Designing a minibinder against a Plantactinospora DUF4352 domain-containing protein

Target sequence: MAADSKPLPGSTLPGTKLKFGQEAVITVGVGPGRSLVGLTVTGVERGTAEDLEVVRASVPTVGDRPVGSLYFVKAVLENKDGRHFDSSYSGPLLRGTTESGEDAAALRLAFIEIGLLNCPMGAPPPPEFSTRGGRRDHCQIVFSSPANPVTSVGFQAESGKPDITWE

Starting binder: LSSIREKFRKPIEAVKKDPKEAIDVKAKAVLKDLGFLEEEEIEEILDELRKVIEEGGDPDALYDLLEEKITKFADAYLVKNFLQ

Predicted starting complex, target first:
């Protein structure tokens, strides 16, 4: 009963500090539908001016606003339990933290796919992800200035608790 | 590219039979799966859905609330972070 709000056994503890390339295990879903997903943040890449123009064209709320540079938070997800994931699952929200310790602005998409080969944010999970051990790429677009690059990534596993982080 | 009505159809259809499960389990699961809402934002949306249900709101009022709040959180975060 009370366990429905708790992470499943095997989940990485909030506040755990990892290096890029190390896997966290997260709990996804609610109540009896909870399952485990491996989340490996592999790195942060700076996008090009051409990438930004694709984002501006694809996302009206970005448009021609002065958003700085794109950074791509790259990750891999692994389905640990073989749960079915349909097109409603976009993957976890990832947070970027800059070299100066500030939060980078995260692009939030409501039902939009970005047509970037290097960061296809918003793409639905492929059918093979719905198998035990199935994998998919995950990418989160964040913004910051070129002078203040994103160097750390966070995931909030539980409200009110510190993020799991990678750097 | 699904609409909010499509993603929330099952939770909203479940409200009459079991409003607590429909909101606290079914709707919450969909909100978390969207992948761009923070936990605090999810709880705010759920609280507002509960209020509409208590006031006797119909399914269209619930769908309209979901569309309004989800879009507002996505847009407000971008506006706040782009103003420097």

All structures here, and the effects of every sequence change, are inferred from computer predictions rather than measured.

1. Q: What happens when the starting binder takes arginine in place of Lys28 (helix 2), valine in place of Glu40 (helix 3) and lysine in place of Tyr77 (helix 4)?
A: Predicted binding is weaker. Neither version is placed reliably on the target, so contacts cannot explain the difference. The starting binder remains the current lead.

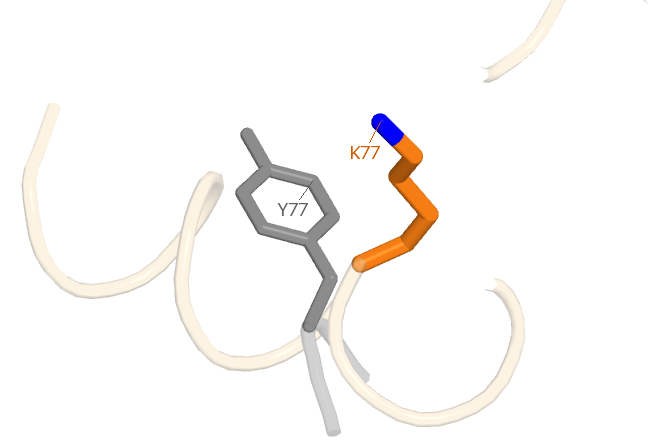
Lysine in place of Tyr77, with no target residue near enough to draw; close-ups show old side chains gray, new ones orange and target residues blue. Each close-up shows one of several predicted models, with close polar atoms joined by dashes; the description keeps to bonds found in a majority of the models.

2. Q: How does the binder fare with arginine in place of Lys7 (helix 1), glutamate in place of Lys28 and aspartate in place of loop residue Glu38?
A: The combination is expected to hurt. Its position on the target is again uncertain, leaving no structural explanation, and it is dropped.

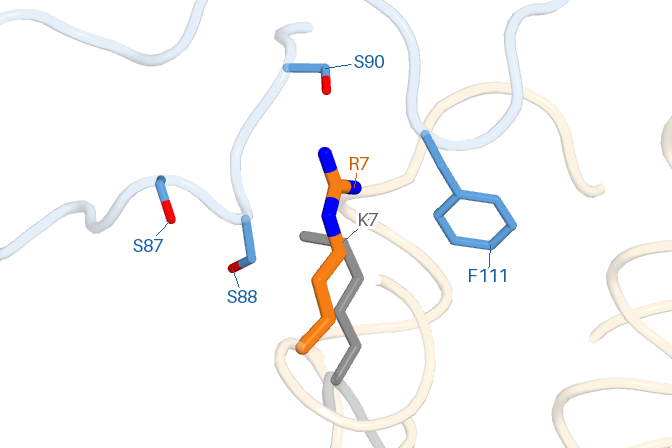
Arginine in place of Lys7, with the target's Ser87, Ser88, Ser90 and Phe111.

3. Q: What follows from glycine in place of Ala29 and asparagine in place of Asp33, both in helix 2, with glutamine in place of Ala74 in helix 4?
A: Predicted binding is much stronger, and a credible complex emerges. Gln74 rests against the target's Leu109 and hydrogen-bonds to the backbone of Ala110, a reach and a bond that alanine's side chain cannot offer. Asn33 grazes the target's Leu93, and Gly29 makes no consistent contact. The glutamine is a plausible contributor, but the effects cannot be separated. This mutant becomes the current lead.

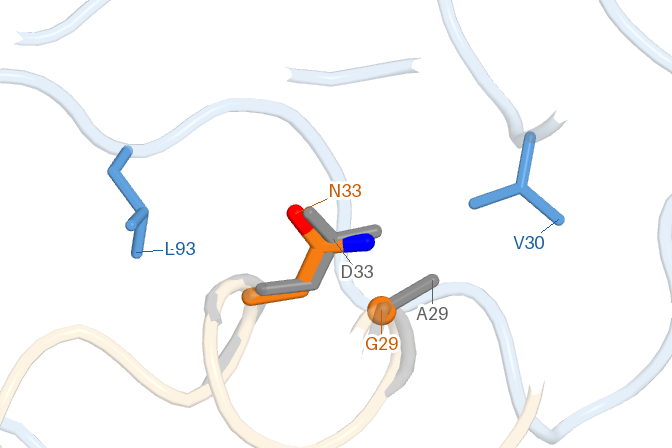
Asparagine in place of Asp33 and glycine in place of Ala29, with the target's Val30 and Leu93.

4. Q: What about glutamine in place of loop residue Gly35, with arginine in place of Asn81 and glutamine in place of Phe82 in helix 4?
A: These are predicted to be very damaging, and no dependable complex remains. Gly35 had brushed the target's Leu93 and Arg108, and Asn81 its Ala105. Phe82 had nestled among the target's Val62, Val67, Ala105, Leu107 and Phe143. Polar glutamine probably suits that hydrophobic patch poorly, though the other substitutions may share the blame. None is kept.

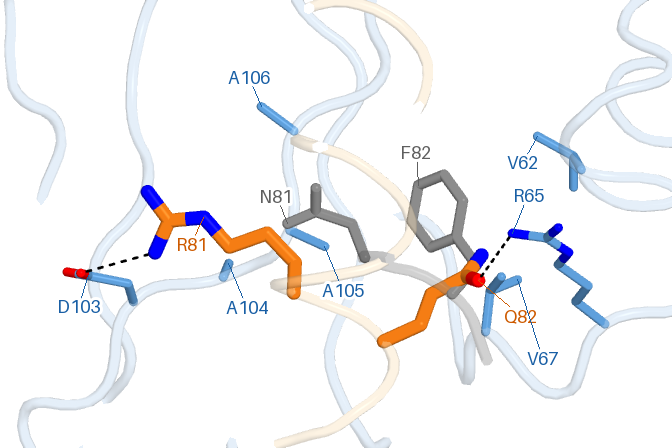
Glutamine in place of Phe82 and arginine in place of Asn81, with target residues including Val62, Arg65, Val67 and Ala105.

5. Q: What is the effect of leucine in place of loop residue Phe36, phenylalanine in place of Asn81 and leucine in place of Phe82?
A: Predicted binding is reduced, and the binder shifts. Leu36 retains contact with the target's Arg108, Leu109 and Ala110, adding a backbone hydrogen bond to Arg108. Phe81 reaches the target's Ala105 and Phe143, but Leu82 leaves that patch and only skims Pro66. Despite new contacts elsewhere, the binder's Gln74 loses Leu109 and its Leu34 loses Ala110. A ring at 81 may not compensate for one removed at 82. The current lead stands.

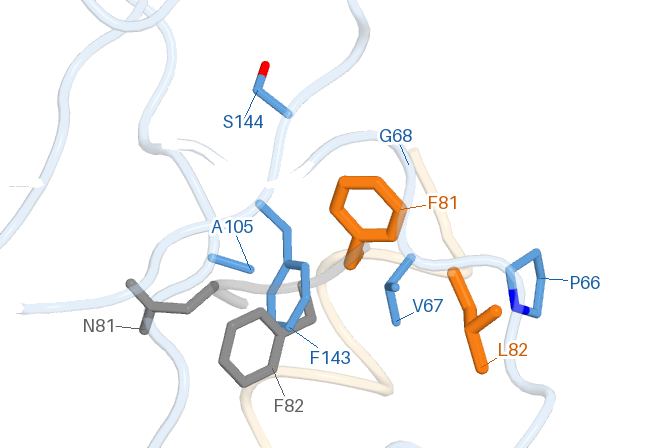
Leucine in place of Phe82 and phenylalanine in place of Asn81, with target residues including Pro66, Ala105 and Phe143.

6. Q: Suppose the binder has glutamate in place of Lys10 (helix 1), methionine in place of Leu34 (helix 2) and isoleucine in place of Asp75 (helix 4). What then?
A: Predicted binding is far weaker, with no trustworthy placement. Lys10 had formed a salt bridge with the target's Asp86, which glutamate would likely repel. Leu34 had lain against the target's Ala110, and Asp75 had made a hydrogen bond to its Thr61 that isoleucine's side chain cannot. Any of these could matter, and the mutant is discarded.

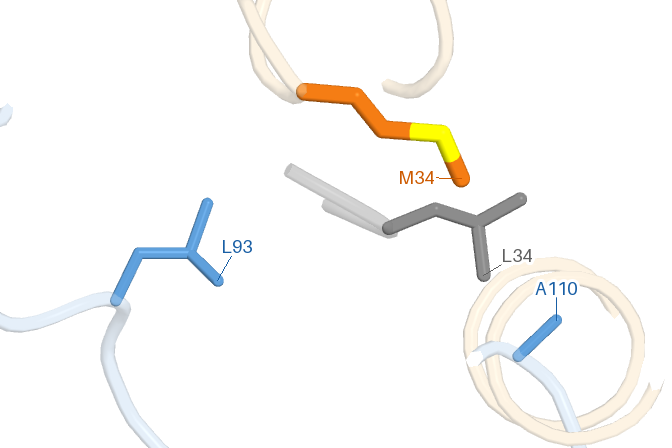
Methionine in place of Leu34, with the target's Leu93 and Ala110.

7. Q: What comes of isoleucine in place of Lys32 (helix 2), aspartate in place of Asn33 and arginine in place of Gln74?
A: The set is expected to hurt badly, and the docking becomes uncertain. Isoleucine cannot continue Lys32's salt bridge with the target's Asp4. Aspartate restores a charge where Asn33 approached the target's hydrophobic Leu93, and arginine may fit poorly where Gln74 met Leu109 and Ala110. The causes are entangled, and nothing carries forward.

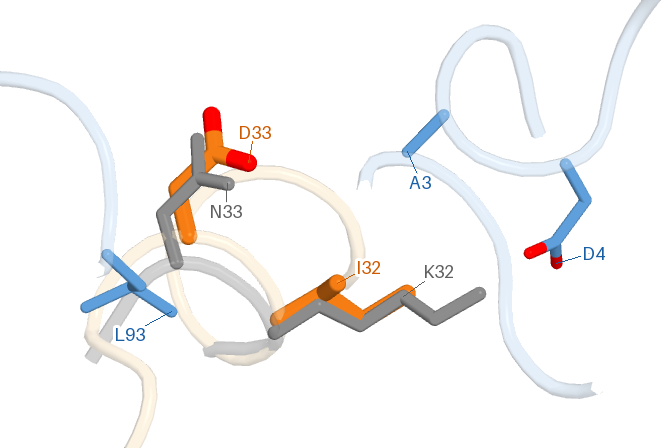
Aspartate in place of Asn33 and isoleucine in place of Lys32, with the target's Ala3, Asp4 and Leu93.

8. Q: And valine in place of Asp24 (helix 2), arginine in place of Lys32 and tyrosine in place of Gln74?
A: Predicted binding is sharply reduced, again without a reliable complex. Asp24 had no regular target contact, and arginine preserves the charge that paired with the target's Asp4. That casts suspicion, without proof, on tyrosine, whose rigid ring may not reproduce glutamine's bond to the target's Ala110 backbone. The current lead stays.

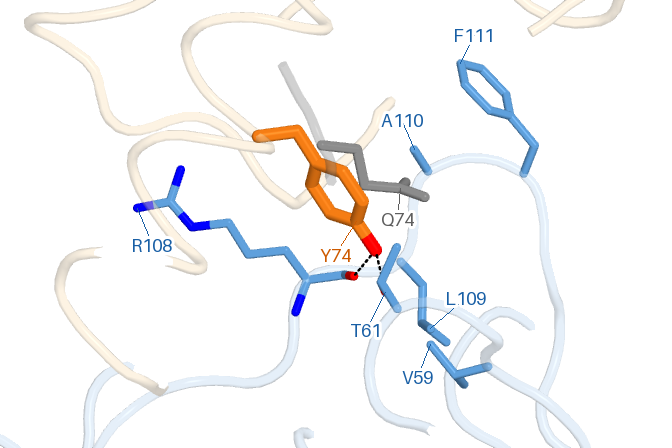
Tyrosine in place of Gln74, with target residues including Val59, Leu109, Ala110 and Phe111.

9. Q: What does glutamine in place of Glu21, in helix 2, do?
A: Predicted binding is essentially unchanged. Neither side chain consistently meets the target, which may be why the charge matters little. Glu21 is retained.

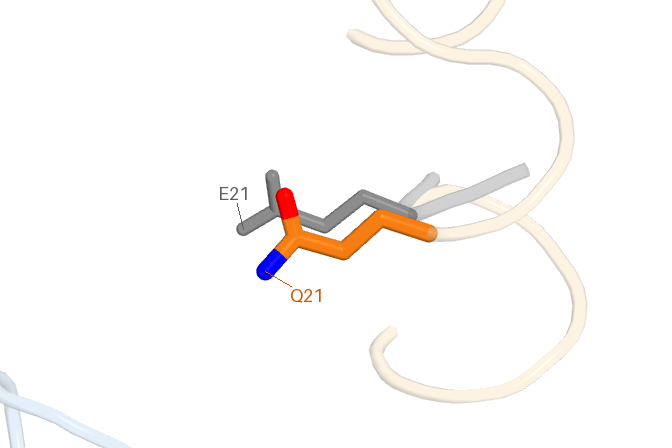
Glutamine in place of Glu21, with no target residue close enough to draw.

10. Q: How does lysine in place of Phe73, in helix 4, turn out?
A: It is predicted to be advantageous. Neither residue holds a target contact, so the effect seems indirect. The binder's Lys7 gains a hydrogen bond to the target's Ser87 backbone, Lys28 a salt bridge with Asp4, and Asn33 a contact with Tyr89. The helices may settle differently, though the contacts do not show why. This mutant is now the current lead.

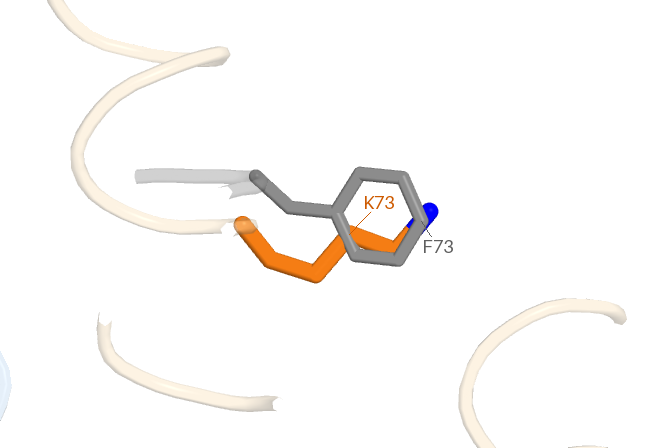
Lysine in place of Phe73, with no target residue within drawing range.

11. Q: With Lys73 present, what does glutamine in place of Glu21 do?
A: It is predicted to be tolerated, with no real gain. Position 21 still lacks a lasting target contact, and glutamate stays.

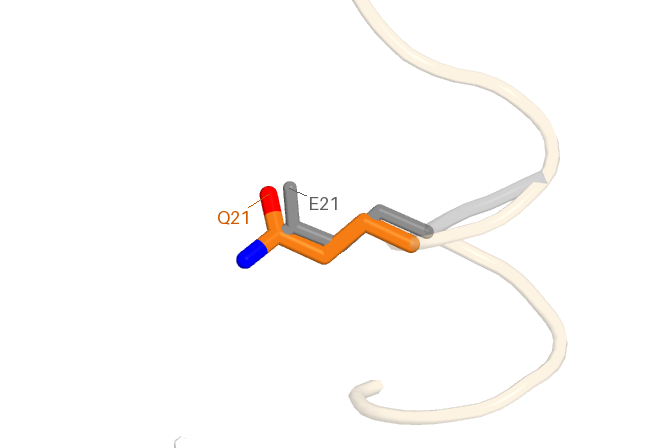
Glutamine in place of Glu21, with no target residue near enough to show.

12. Q: What results from glycine in place of Leu83, in the binder's tail?
A: Predicted binding is improved. Leucine had lightly touched the target's Arg65, while glycine just reaches Thr61. The binder's Leu78 gains hydrophobic contact with the target's Val59 and Leu109, and Lys28 with Val30, although Phe36 loses Leu109 and Asp75 its bond to Thr61. Removing bulk perhaps lets helix 4 seat more snugly. The mutant takes over as the current lead.

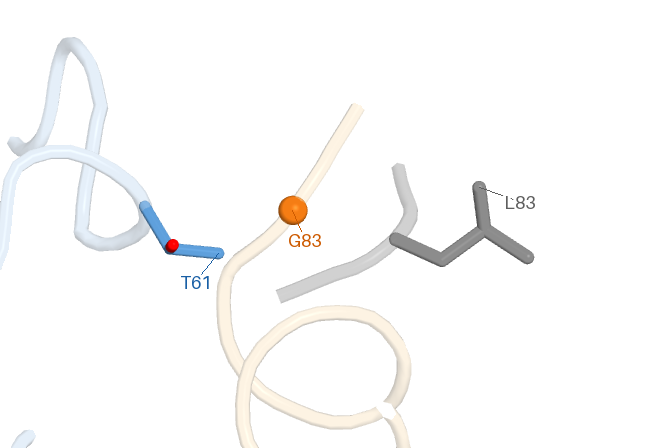
Glycine in place of Leu83, with the target's Thr61.

13. Q: What happens with arginine in place of Lys7 on its own?
A: Predicted binding stays about level. Arginine keeps the hydrogen bond to the target's Ser90 and adds a backbone bond to Ser88, but gives up lysine's bond to Ser87 and its packing against Ser88 and Ala110. The binder's Glu6 picks up Ser87 and its Ile4 picks up Ala110, while Lys10 loses His84. These trades appear to cancel, and lysine remains.

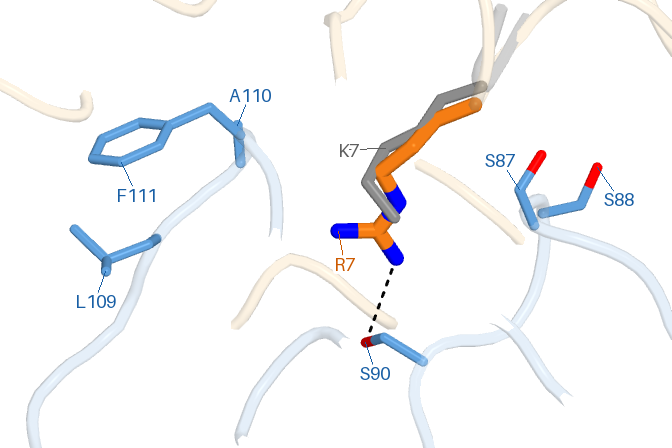
Arginine in place of Lys7, with target residues including Ser87, Ser88, Ser90 and Ala110.

14. Q: What about alanine in place of Ser2, near the binder's start, with leucine in place of Asn33 and tyrosine in place of Phe82?
A: Predicted binding is much weaker, and the binder moves. Position 2 stays clear of the interface. Leu33 still meets the target's Tyr89 but lacks the amide that bonded to the Ser90 and Gly91 backbone. Tyr82 trades phenylalanine's broad contact, including the target's Val62, Leu107 and Phe143, for Val67, perhaps because its hydroxyl is hard to bury. The binder's Lys7 also loses its bonds to Ser87 and Ser90. Either interface substitution could be responsible, and the mutant is set aside.

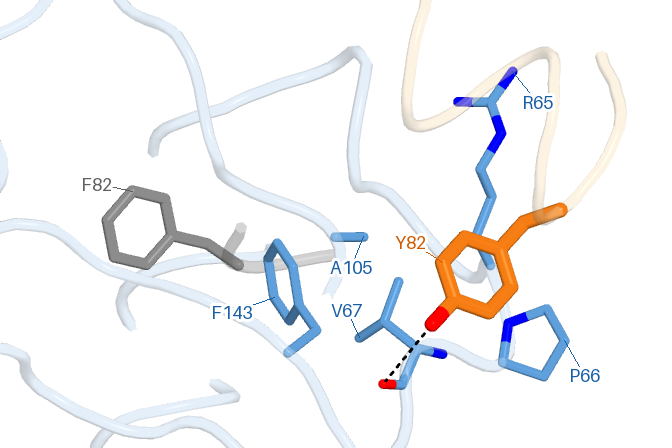
Tyrosine in place of Phe82, with target residues including Val67, Ala105 and Phe143.

15. Q: What is the effect of histidine in place of Lys10?
A: It makes little difference to predicted binding. Lysine had hydrogen-bonded to the target's His84 and formed a salt bridge with Asp86. Histidine hydrogen-bonds to Asp86, and the binder's Phe36 regains the target's Leu109, so a neutral donor may suffice here. Lys10 is kept.

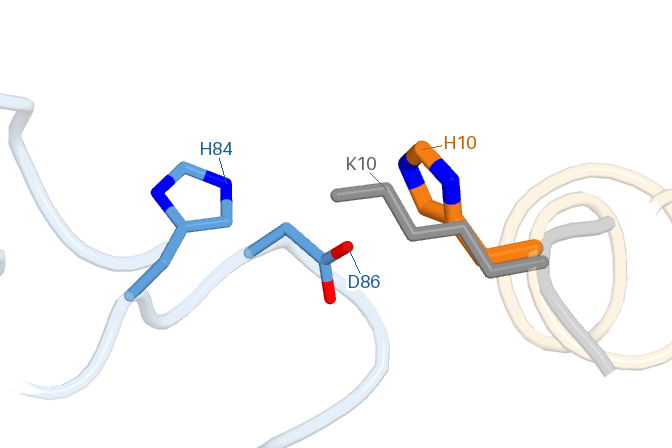
Histidine in place of Lys10, with the target's His84 and Asp86.

The best design is mutant 12, carrying Gly29, Asn33, Lys73, Gln74 and Gly83. Its interface is modelled with confidence, and its predicted binding is far stronger than the starting binder's.

Final binder: LSSIREKFRKPIEAVKKDPKEAIDVKAKGVLKNLGFLEEEEIEEILDELRKVIEEGGDPDALYDLLEEKITKKQDAYLVKNFGQ

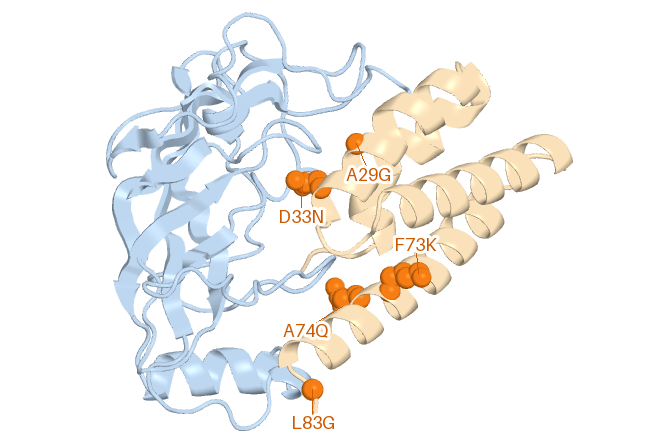
The final complex, with the target pale blue, the binder pale orange and side chains that differ from the start as orange spheres.

What this target wants, according to the predictions, is hydrophobic cover and backbone hydrogen bonds along its loop from Ala105 to Phe111. The binder supplies these through Leu34, Phe36, Tyr77 and Leu78, with Gln74's amide bonding to the target's Ala110. Phenylalanine is favored at binder position 82, against the target's Val62, Leu107 and Phe143.

The target's loop from His84 to Gly91 appears to suit polar partners: asparagine at binder position 33, lysine or arginine at 7, and lysine or histidine at 10. The binder's Lys28 pairs with the target's Asp4. Lysine at 73 and glycine at 83 are each favored, probably indirectly.

The predictions argue against replacing the binder's Phe82, Gln74 or Asn33, or putting a negative charge opposite the target's Asp86, although each warning rests on mutants with several substitutions.